# Fitting a helical minibinder to a glycoside hydrolase surface

A binder for this site had to reconcile different kinds of chemistry. The target, a glycoside hydrolase family 2 domain-containing protein from Cryptobacteroides, presented strands bearing nonpolar and aromatic side chains, bordered by loops with charged groups and exposed backbone. Covering the nonpolar surface displaces water favorably, but burying a polar group without a partner is costly. All structures and binding effects described here were computed, not measured.

Target sequence: MWYDAVYQPGEIKVVAYGEDGRPAAEKTVRTAGRPHHIELVPSYVEKTSPGGLPLLDADGKDLLYVTVKVMDKDGNLCPADSREMVFSVSGAASYRASANGDPTCLYIFHKPVMPAFNGMLTVIVCSGDAPGKATLTVRAKGLRPASLDIEVR

Starting binder sequence: GSHYKFSEETKKFLEEKKEEMKKAKHLSSEEKILAAANIIQQALQYAAQHNEDLDKLLKELSKAHRKIVKS

A model of the two together, with the target as the first chain:
Amino acid sequence: MWYDAVYQPGEIKVVAYGEDGRPAAEKTVRTAGRPHHIELVPSYVEKTSPGGLPLLDADGKDLLYVTVKVMDKDGNLCPADSREMVFSVSGAASYRASANGDPTCLYIFHKPVMPAFNGMLTVIVCSGDAPGKATLTVRAKGLRPASLDIEVR
Amino acid sequence: GSHYKFSEETKKFLEEKKEEMKKAKHLSSEEKILAAANIIQQALQYAAQHNEDLDKLLKELSKAHRKIVKS
């Protein structure tokens, strides 16, 4: 029995052939397409500003956990993506840590660099002591930067 | 109606992490952040190994951790 696979964005078609060379069976399986963009998904938002932004207390200890996901153009997670992400936080908050869940990872949580694992990682952002706007920016080679605005009061 | 329920194994995992957070309550700000990062690392591993909903796990842990940090 022989197999052939035909890839199309979002699916794989596997065709089994008999000894006569004719198709005997086929199956379509959904897969992620090529990496296209980064999504930033806050894990828990206690409060939002009037403008709809995540709102942190200006007490130097309020936290926002943001999951970073590598997505294809159709909004599917890219589970094989492991590219290096670089983080920055400007304004009234700061980057504090990130983790990707890979037990073999040697990257340091406190450094603002972490590879995706299974297409994902989580970043921890901490409020500063003064009110203001903050922006988390995530960069990776080959993808456009993604940003998340945060209000601190 | 239907609603999401964690398995008993996952509930135990969540309780263990929430207890770790409580033990970290008296630590310095930087030590609390490191403890949070380790818990996030373990949640990401757990979700992958047990095919559990990562977003729901992180929501529960984030909410609990914020409450402890803010208390």
């Amino acid at each position: 029995m022989w197999y052939d696979a035909v890839y199309q964005p979002g699916e794989i078609k596997v065709v089994a052939y008999g000894e006569d060379g004719r198709p005997a069976a086929e199956k379509t399986v959904r897969t992620a397409g090529r990496p296209h963009h980064i999504e930033l998904v806050p894990s828990y938002v206690e409060k939002t500003s009037p403008g709809g932004l995540p709102l942190l207390d200006a007490d130097g200890k309020d936290l926002l956990y943001v999951t970073v996901k590598v997505m294809d153009k159709d909004g599917n997670l890219c589970p094989a993506d492991s590219r290096e992400m670089v983080f920055s936080v400007s304004g009234a908050a700061s980057y504090r840590a990130s983790a990707n869940g890979d037990p073999t990872c040697l990257y340091i949580f406190h450094k603002p660099v972490m590879p995706a694992f299974n297409g994902m990682l989580t970043v921890i952002v901490c409020s500063g002591d003064a009110p203001g706007k903050a922006t988390l920016t995530v960069r990776a080679k080959g993808l456009r930067p993604a940003s998340l605005d945060i209000e601190v009061r | 109606g239907s609603h999401y329920k964690f398995s008993e194994e996952t509930k135990k995992f969540l309780e263990e992490k929430k207890e770790e957070m409580k033990k970290a309550k008296h630590l310095s700000s930087e030590e609390k952040i490191l403890a949070a990062a380790n818990i996030i690392q373990q949640a990401l591993q757990y979700a992958a190994q047990h095919n559990e909903d990562l977003d729901k796990l992180l929501k529960e842990l984030s909410k609990a951790h914020r409450k402890i940090v803010k208390s």

The 71-residue binder met the target through helices 2 and 3. Mutations always refer to the binder. Each mutant was built from and compared with the best design so far, called the reference, which was initially the starting binder.

## E30D, N38S and H65L

On helix 2, binder Glu30 grazed target Arg96 and His110, and Asn38 grazed target Phe109. On helix 3, binder His65 packed against and hydrogen-bonded to target Tyr65. In the model, these mutations appeared to impair binding. Binder Asp30 gained a salt bridge to target Arg96, but Ser38 had no lasting contact and Leu65 kept only the packing. The hydrogen bond, which a leucine side chain cannot supply, may have mattered.

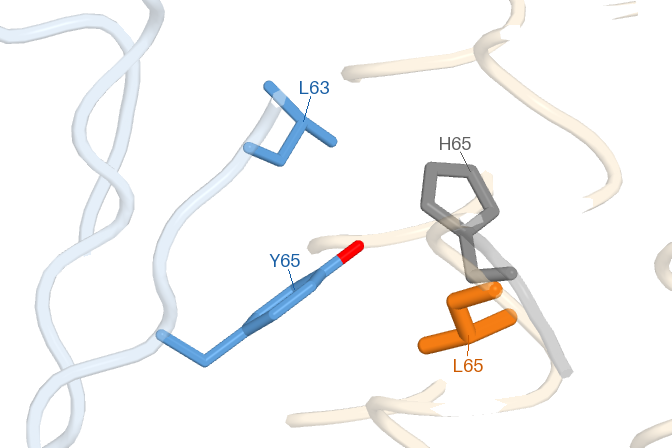
H65L beside target Leu63 and Tyr65, with the old side chain gray, the new one orange and target residues blue. Dashes in these pictures mark polar contacts in a single prediction; a bond that most other predictions lack is treated as absent in the text.

## L34Q, L58Y and K59L

Binder Leu34 rested on target Phe109, Leu58 brushed target Ser43, Thr67 and Thr122, and Lys59 lay against target Tyr44. Judged against the reference, the mutations conferred greatly diminished predicted binding. No reliable binding geometry emerged. A polar amide beside the phenylalanine or a bulky ring at position 58 could have been responsible, as could the loss of the lysine.

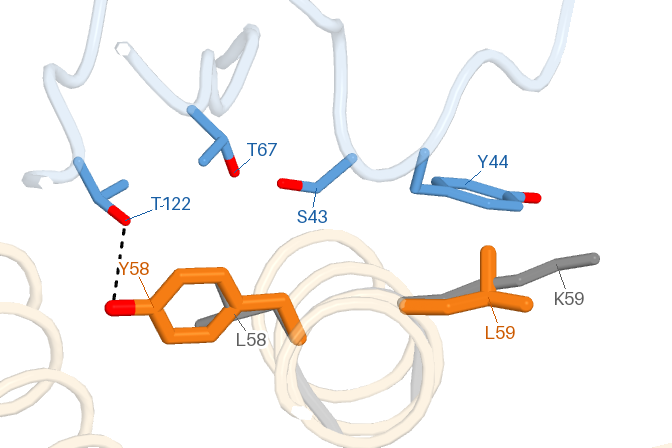
L58Y and K59L with target Ser43, Tyr44, Thr67 and Thr122.

## K5N and A48G

Binder Lys5, in a loop, had no persistent target contact, while Ala48 in helix 2 just reached target Asn118. The mutant was predicted to be a far poorer binder than the reference, and could not be placed with confidence. Such sparse contacts did not explain the result, although glycine's flexibility may have destabilized the helix.

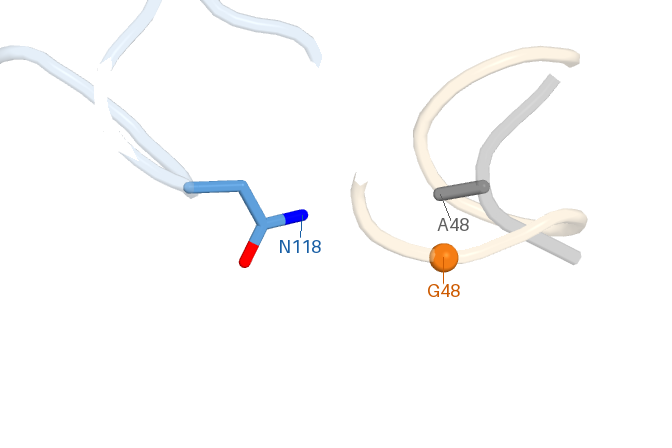
A48G near target Asn118, with the mutant overlaid on the reference pose.

## I33Y and K70E

Binder Ile33 packed against target Leu63 and Arg96, and Lys70 formed salt bridges with target Asp57 and Asp59. The computed effect on binding was strongly unfavorable, leaving no dependable pose. Reversing a charge beside aspartates plausibly turned attraction into repulsion, though the larger tyrosine may also have contributed.

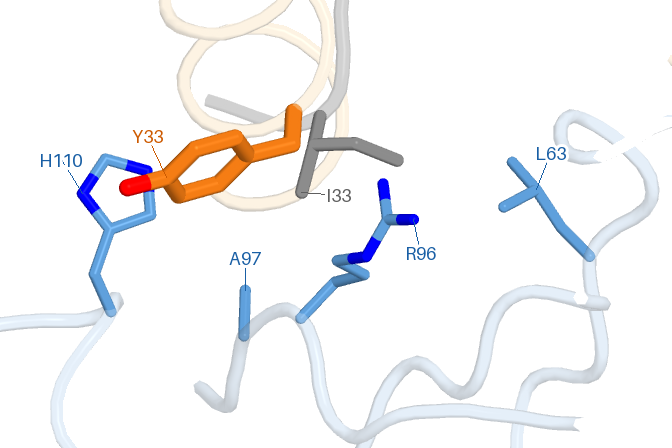
I33Y with target Leu63, Arg96, Ala97 and His110, overlaid on the reference pose.

## E30L and K59L

Binder Glu30 lay at the fringe of target Arg96 and His110, and Lys59 leaned on target Tyr44. These mutations appeared to impair modelled binding severely. Binder Leu30 packed on target His110 and Leu59 retained target Tyr44, but binder Gln41 lost its hydrogen bond to the target Asn100 backbone. Both mutants containing K59L fared badly, suggesting that lysine offered more than packing, although neither isolated it.

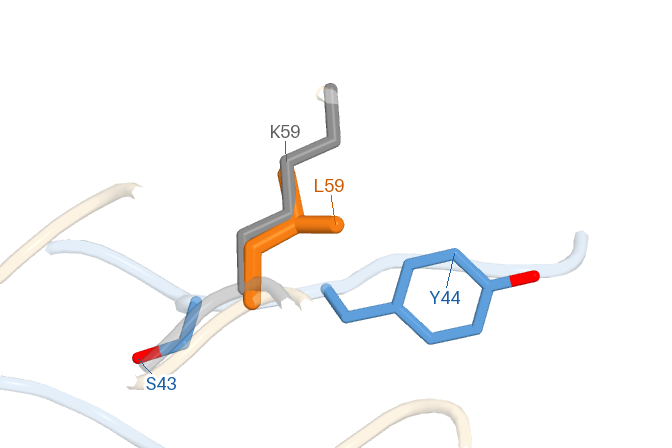
K59L beside target Ser43 and Tyr44.

## E30Y, D55Y and R66Q

Binder Glu30 only skimmed the target, but Asp55 paired with target Lys69, and Arg66 with target Asp57 and Asp62, despite the like charge of target Lys47 nearby. Relative to the reference, the mutations conferred much weaker predicted binding. The model settled on no convincing arrangement, possibly because neutral side chains could not replace the salt bridges along helix 3.

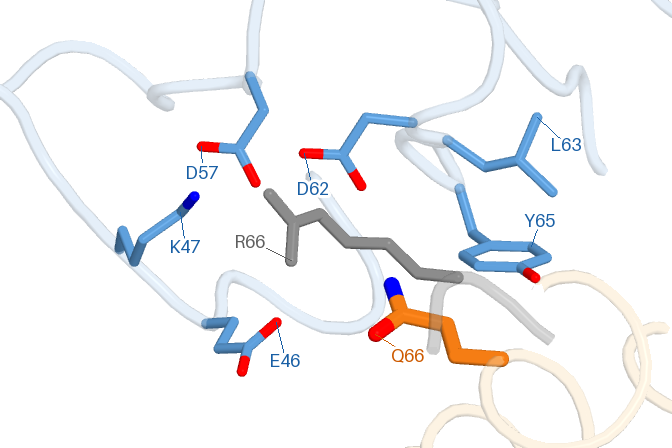
R66Q among target Glu46, Lys47, Asp57, Asp62, Leu63 and Tyr65.

## K5N, I40V and S62A

Binder Lys5 made no stable contact, Ile40 sat on target Tyr65, Ala99 and Thr122, and Ser62 met target Tyr65. The mutant was predicted to be a better binder and became the reference. Binder Val40 kept the isoleucine's partners and added target Ile124, Ala62 stayed on the tyrosine, and Leu58 now packed on target Thr122. Smaller side chains may have let the helices seat more closely. Binder Asn5 remained out of contact, and its presence here made A48G the likelier cause of the earlier K5N and A48G result.

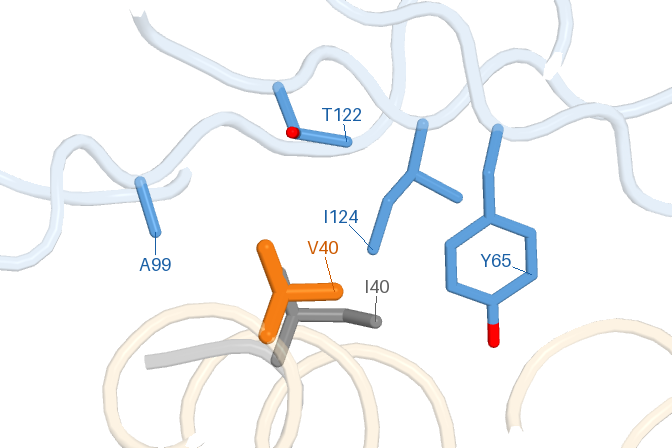
I40V with target Tyr65, Ala99, Thr122 and Ile124.

## I33V and L58F

Binder Ile33 contacted target Arg96, and Leu58 contacted target Thr122. The predicted effect on binding was unfavorable. Binder Val33 additionally reached target His110 and Phe58 reached target Tyr65, while binder Gln45 lost target Pro103. A rigid ring at position 58 may have disturbed the fit, consistent with the earlier tyrosine mutant.

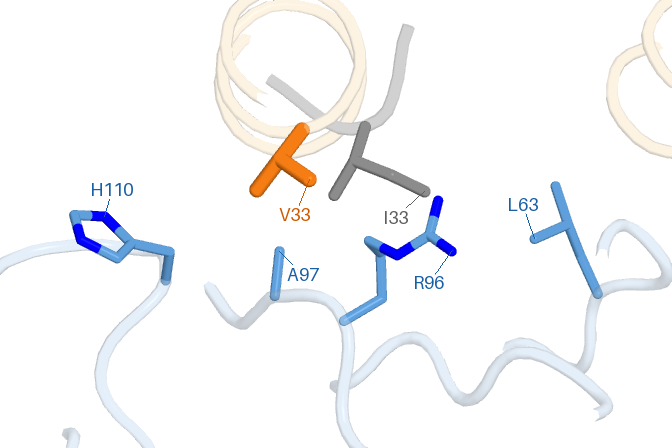
I33V with target Leu63, Arg96, Ala97 and His110.

## L44E and L58Q

Binder Leu44 covered target Asn100 and Gly101, and Leu58 lay on target Thr122. The mutations appeared to weaken computed binding greatly. The binder shifted, with Glu44 hydrogen-bonding to target Thr67 and pairing with target Lys69, and Gln58 meeting target Tyr44. Binder Val40 left target Ala99, and Gln41 lost its bond to target Asn100. The new salt bridge seemingly came at the expense of the original fit.

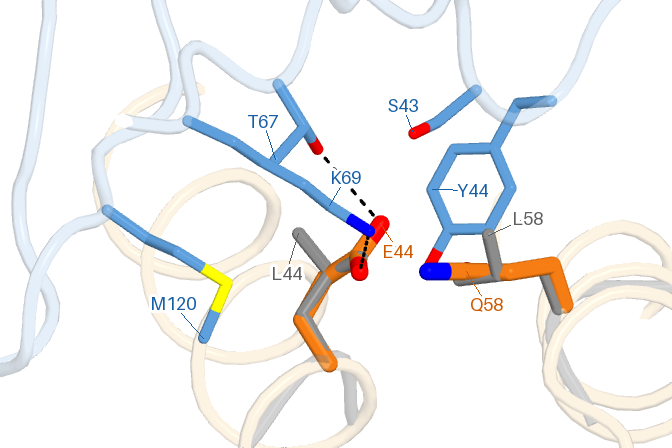
L44E and L58Q with target Ser43, Tyr44, Thr67, Lys69 and Met120, with the old binder overlaid on the new pose.

## L34W and Q45D

Binder Leu34 lay against target Phe109, and Gln45 against target Gly101 and Pro103. Compared with the reference, the mutations conferred diminished predicted binding. Binder Trp34 spanned target Phe109 and His110, whereas Asp45 scarcely reached target Gly101. The short, charged aspartate probably covered this loop poorly, though the bulky tryptophan could have shared the cost.

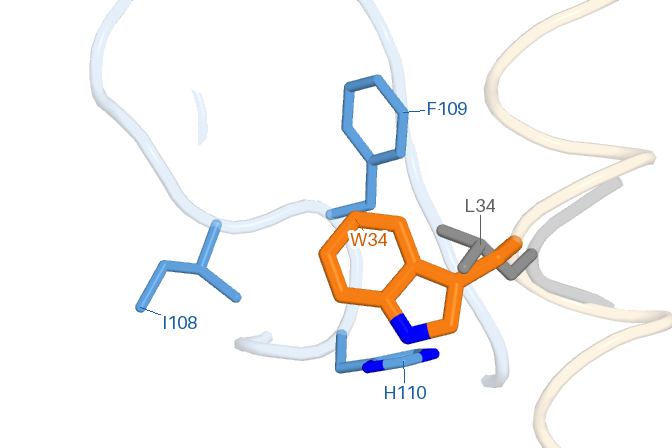
L34W beside target Ile108, Phe109 and His110.

## L34M and L58M

Binder Leu34 touched target Phe109, and Leu58 touched target Thr122. This mutant was expected to bind better than the reference and replaced it, retaining K5N, I40V and S62A. Binder Met34 stayed on target Phe109, while Met58 packed against target Tyr65. Methionine is nonpolar, unbranched and flexible, so it may have adapted to these aromatic surfaces better than the rings or amides tried at either position.

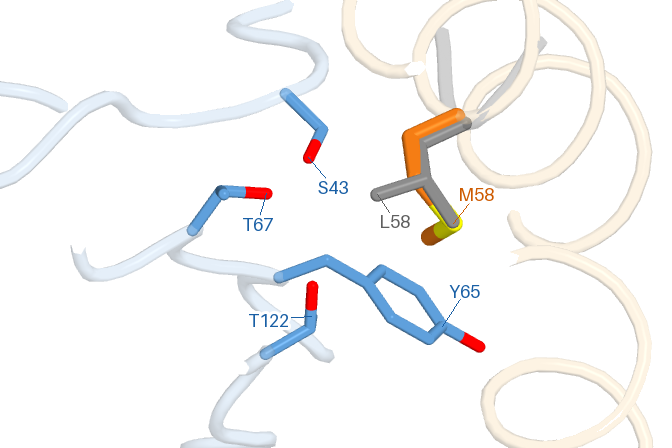
L58M with target Ser43, Tyr65, Thr67 and Thr122.

## A37I, Q45V and A62I

Binder Ala37 faced target Phe109, Gln45 met target Gly101 and Pro103, and Ala62 faced target Tyr65. The modelled effect on binding was strongly unfavorable. Binder Ile37 added target Ala97 and Ile62 added target Tyr44, but Val45 lost target Pro103. Binder Val40 also lost target Ala99, and Gln41 its bond to target Asn100. Bulk in place of the alanines may have wedged the surfaces apart.

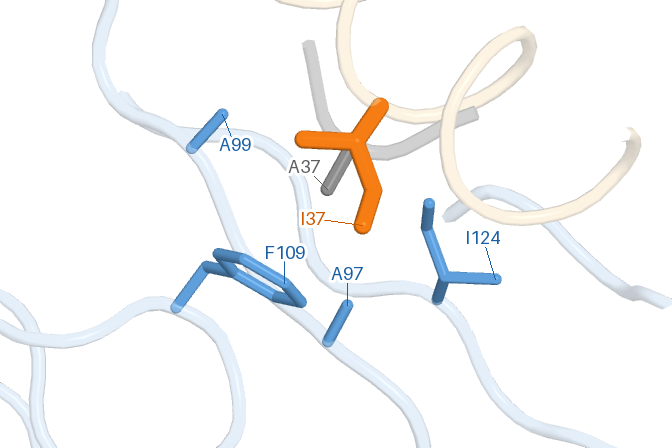
A37I with target Ala97, Ala99, Phe109 and Ile124.

## E30I, I33Q and Q45Y

In this reference, binder Glu30 formed a salt bridge with target Arg96, Ile33 packed on target Leu63 and Arg96, and Gln45 on target Gly101 and Pro103. The mutations appeared to have essentially no effect on predicted binding and were not carried forward. Binder Ile30 packed on target Phe109 and His110, Gln33 hydrogen-bonded to the target Arg96 backbone, and Tyr45 kept target Pro103. These interactions may have offset the lost salt bridge.

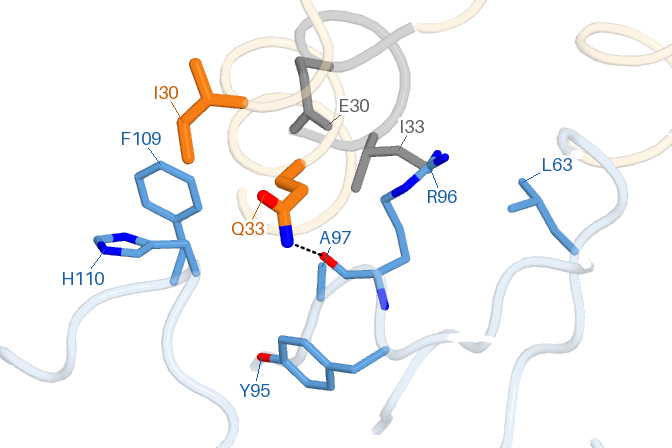
I33Q and E30I with target Leu63, Tyr95, Arg96, Ala97, Phe109 and His110.

## L44E and K70Q

Binder Leu44 now rested on target Asn100 and Leu121, while Lys70 paired with target Asp57 and Asp59. Against the reference, the mutations conferred sharply diminished computed binding, with no trustworthy pose. Burying a carboxylate at position 44 and removing the positive charge at position 70 were both plausible causes, each echoing an earlier mutant.

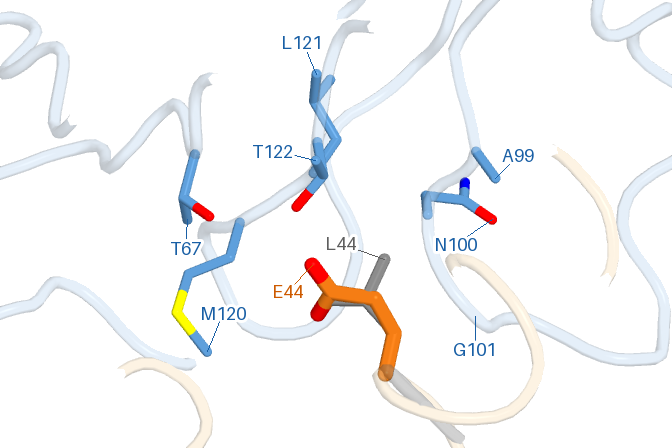
L44E with target Thr67, Ala99, Asn100, Gly101, Met120, Leu121 and Thr122, overlaid on the reference pose.

## Q41N, L44A and K63R

Binder Gln41 hydrogen-bonded to the backbone of target Asn100, Gly101 and Asp102. Binder Leu44 touched target Asn100 and Leu121, and Lys63 touched target Tyr44. The mutant was predicted to be a poorer binder than the reference. Binder Arg63 kept the tyrosine contact, but Asn41 no longer bonded to target Asp102 and Ala44 hardly met the loop. The shorter side chains probably lacked the necessary reach.

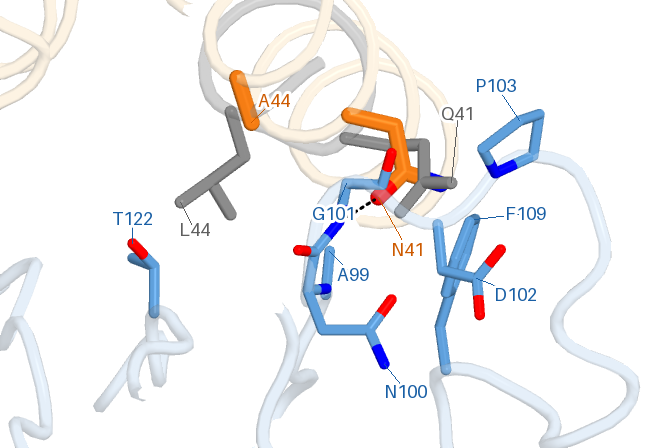
Q41N and L44A with target Ala99, Asn100, Gly101, Asp102, Pro103, Phe109 and Thr122.

## I33L, A37L and Q41R

Binder Ile33 lay on target Leu63 and Arg96, Ala37 lay on target Phe109, and Gln41 bonded to the target backbone from Asn100 to Asp102. The computed effect on binding was unfavorable. Both new leucines reached target Ala97, but binder Arg41 kept only the bond to target Asn100. Arginine's side chain donates hydrogen bonds without accepting them, which may have suited this loop less than an amide. Binder Val40 lost target Ala99, as in the other mutant with an enlarged residue 37.

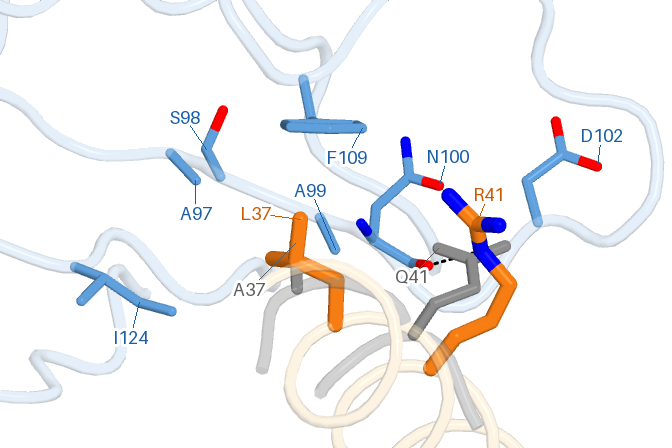
Q41R and A37L with target Ala97, Ser98, Ala99, Asn100, Asp102, Phe109 and Ile124.

## A36P and R66M

Binder Ala36 brushed target Tyr65 and Ile124, while Arg66 packed on target Glu46 and paired with target Asp57 and Asp62. In the model, the mutations appeared to impair binding severely. Binder Pro36 packed on target Leu63 and Tyr65, but Met66 made only glancing contacts. Losing the salt bridges was probably costly, and proline, which lacks a backbone amide hydrogen, may also have distorted helix 2.

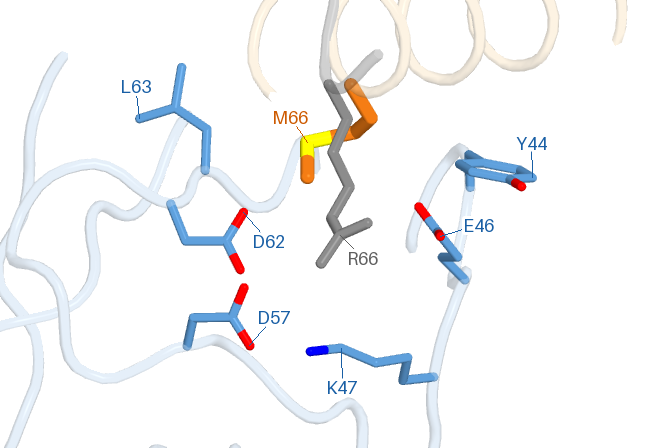
R66M among target Tyr44, Glu46, Lys47, Asp57, Asp62 and Leu63.

## L44N and K63I

Binder Leu44 contacted target Asn100 and Leu121, and Lys63 contacted target Tyr44. Judged against the reference, the mutations conferred no appreciable change in predicted binding and were not kept. Binder Asn44 retained target Asn100 and hydrogen-bonded to target Thr122, while Ile63 still packed on the tyrosine. Position 44 thus seemed to accept a neutral polar group of roughly leucine's size when it found a partner.

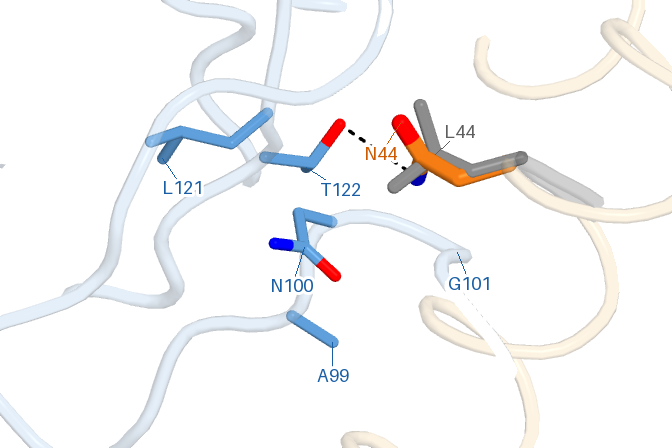
L44N with target Ala99, Asn100, Gly101, Leu121 and Thr122.

## The design with K5N, L34M, I40V, L58M and S62A

The best design overall carried these five mutations. Its interface was modelled with confidence, and it was predicted to bind far better than the starting binder.

Final binder sequence: GSHYNFSEETKKFLEEKKEEMKKAKHLSSEEKIMAAANIVQQALQYAAQHNEDLDKLMKELAKAHRKIVKS

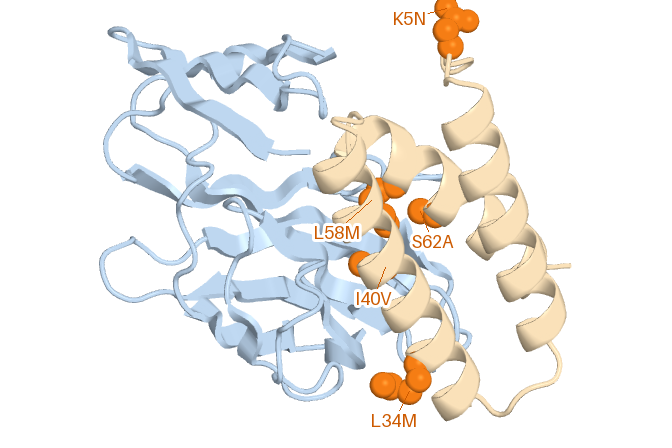
The final complex, with the target pale blue, the binder pale orange and side chains that differ from the start as orange spheres.

## What the predictions favored at this site

Because mutations came in groups, preferences at individual positions remained inferences. At the center, the predictions favored compact nonpolar side chains: binder Val40 over target Tyr65, Ala99, Thr122 and Ile124, with Ala37 against target Phe109 and Ala62 against target Tyr65. Flexible methionines at binder positions 34 and 58 suited those same rings.

Polar recognition rested on binder Gln41 bonding to the target backbone from Asn100 to Asp102, and on binder His65 bonding to target Tyr65. Charge pairing was best preserved, with binder Arg66 and Lys70 facing the target's aspartate cluster and binder Asp55 facing target Lys69. Binder position 44 took a medium-sized neutral residue, leucine or asparagine, while positions 30, 33, 45 and 63 tolerated some substitutions.

The predictions argued against enlarging binder residues 37 and 62, placing rings or glutamine at 34 or 58, introducing acidic side chains at 44 or 45, replacing Lys59 with leucine, and putting glycine or proline into helix 2. Additional contacts were not enough when they displaced the central packing and backbone hydrogen bonds.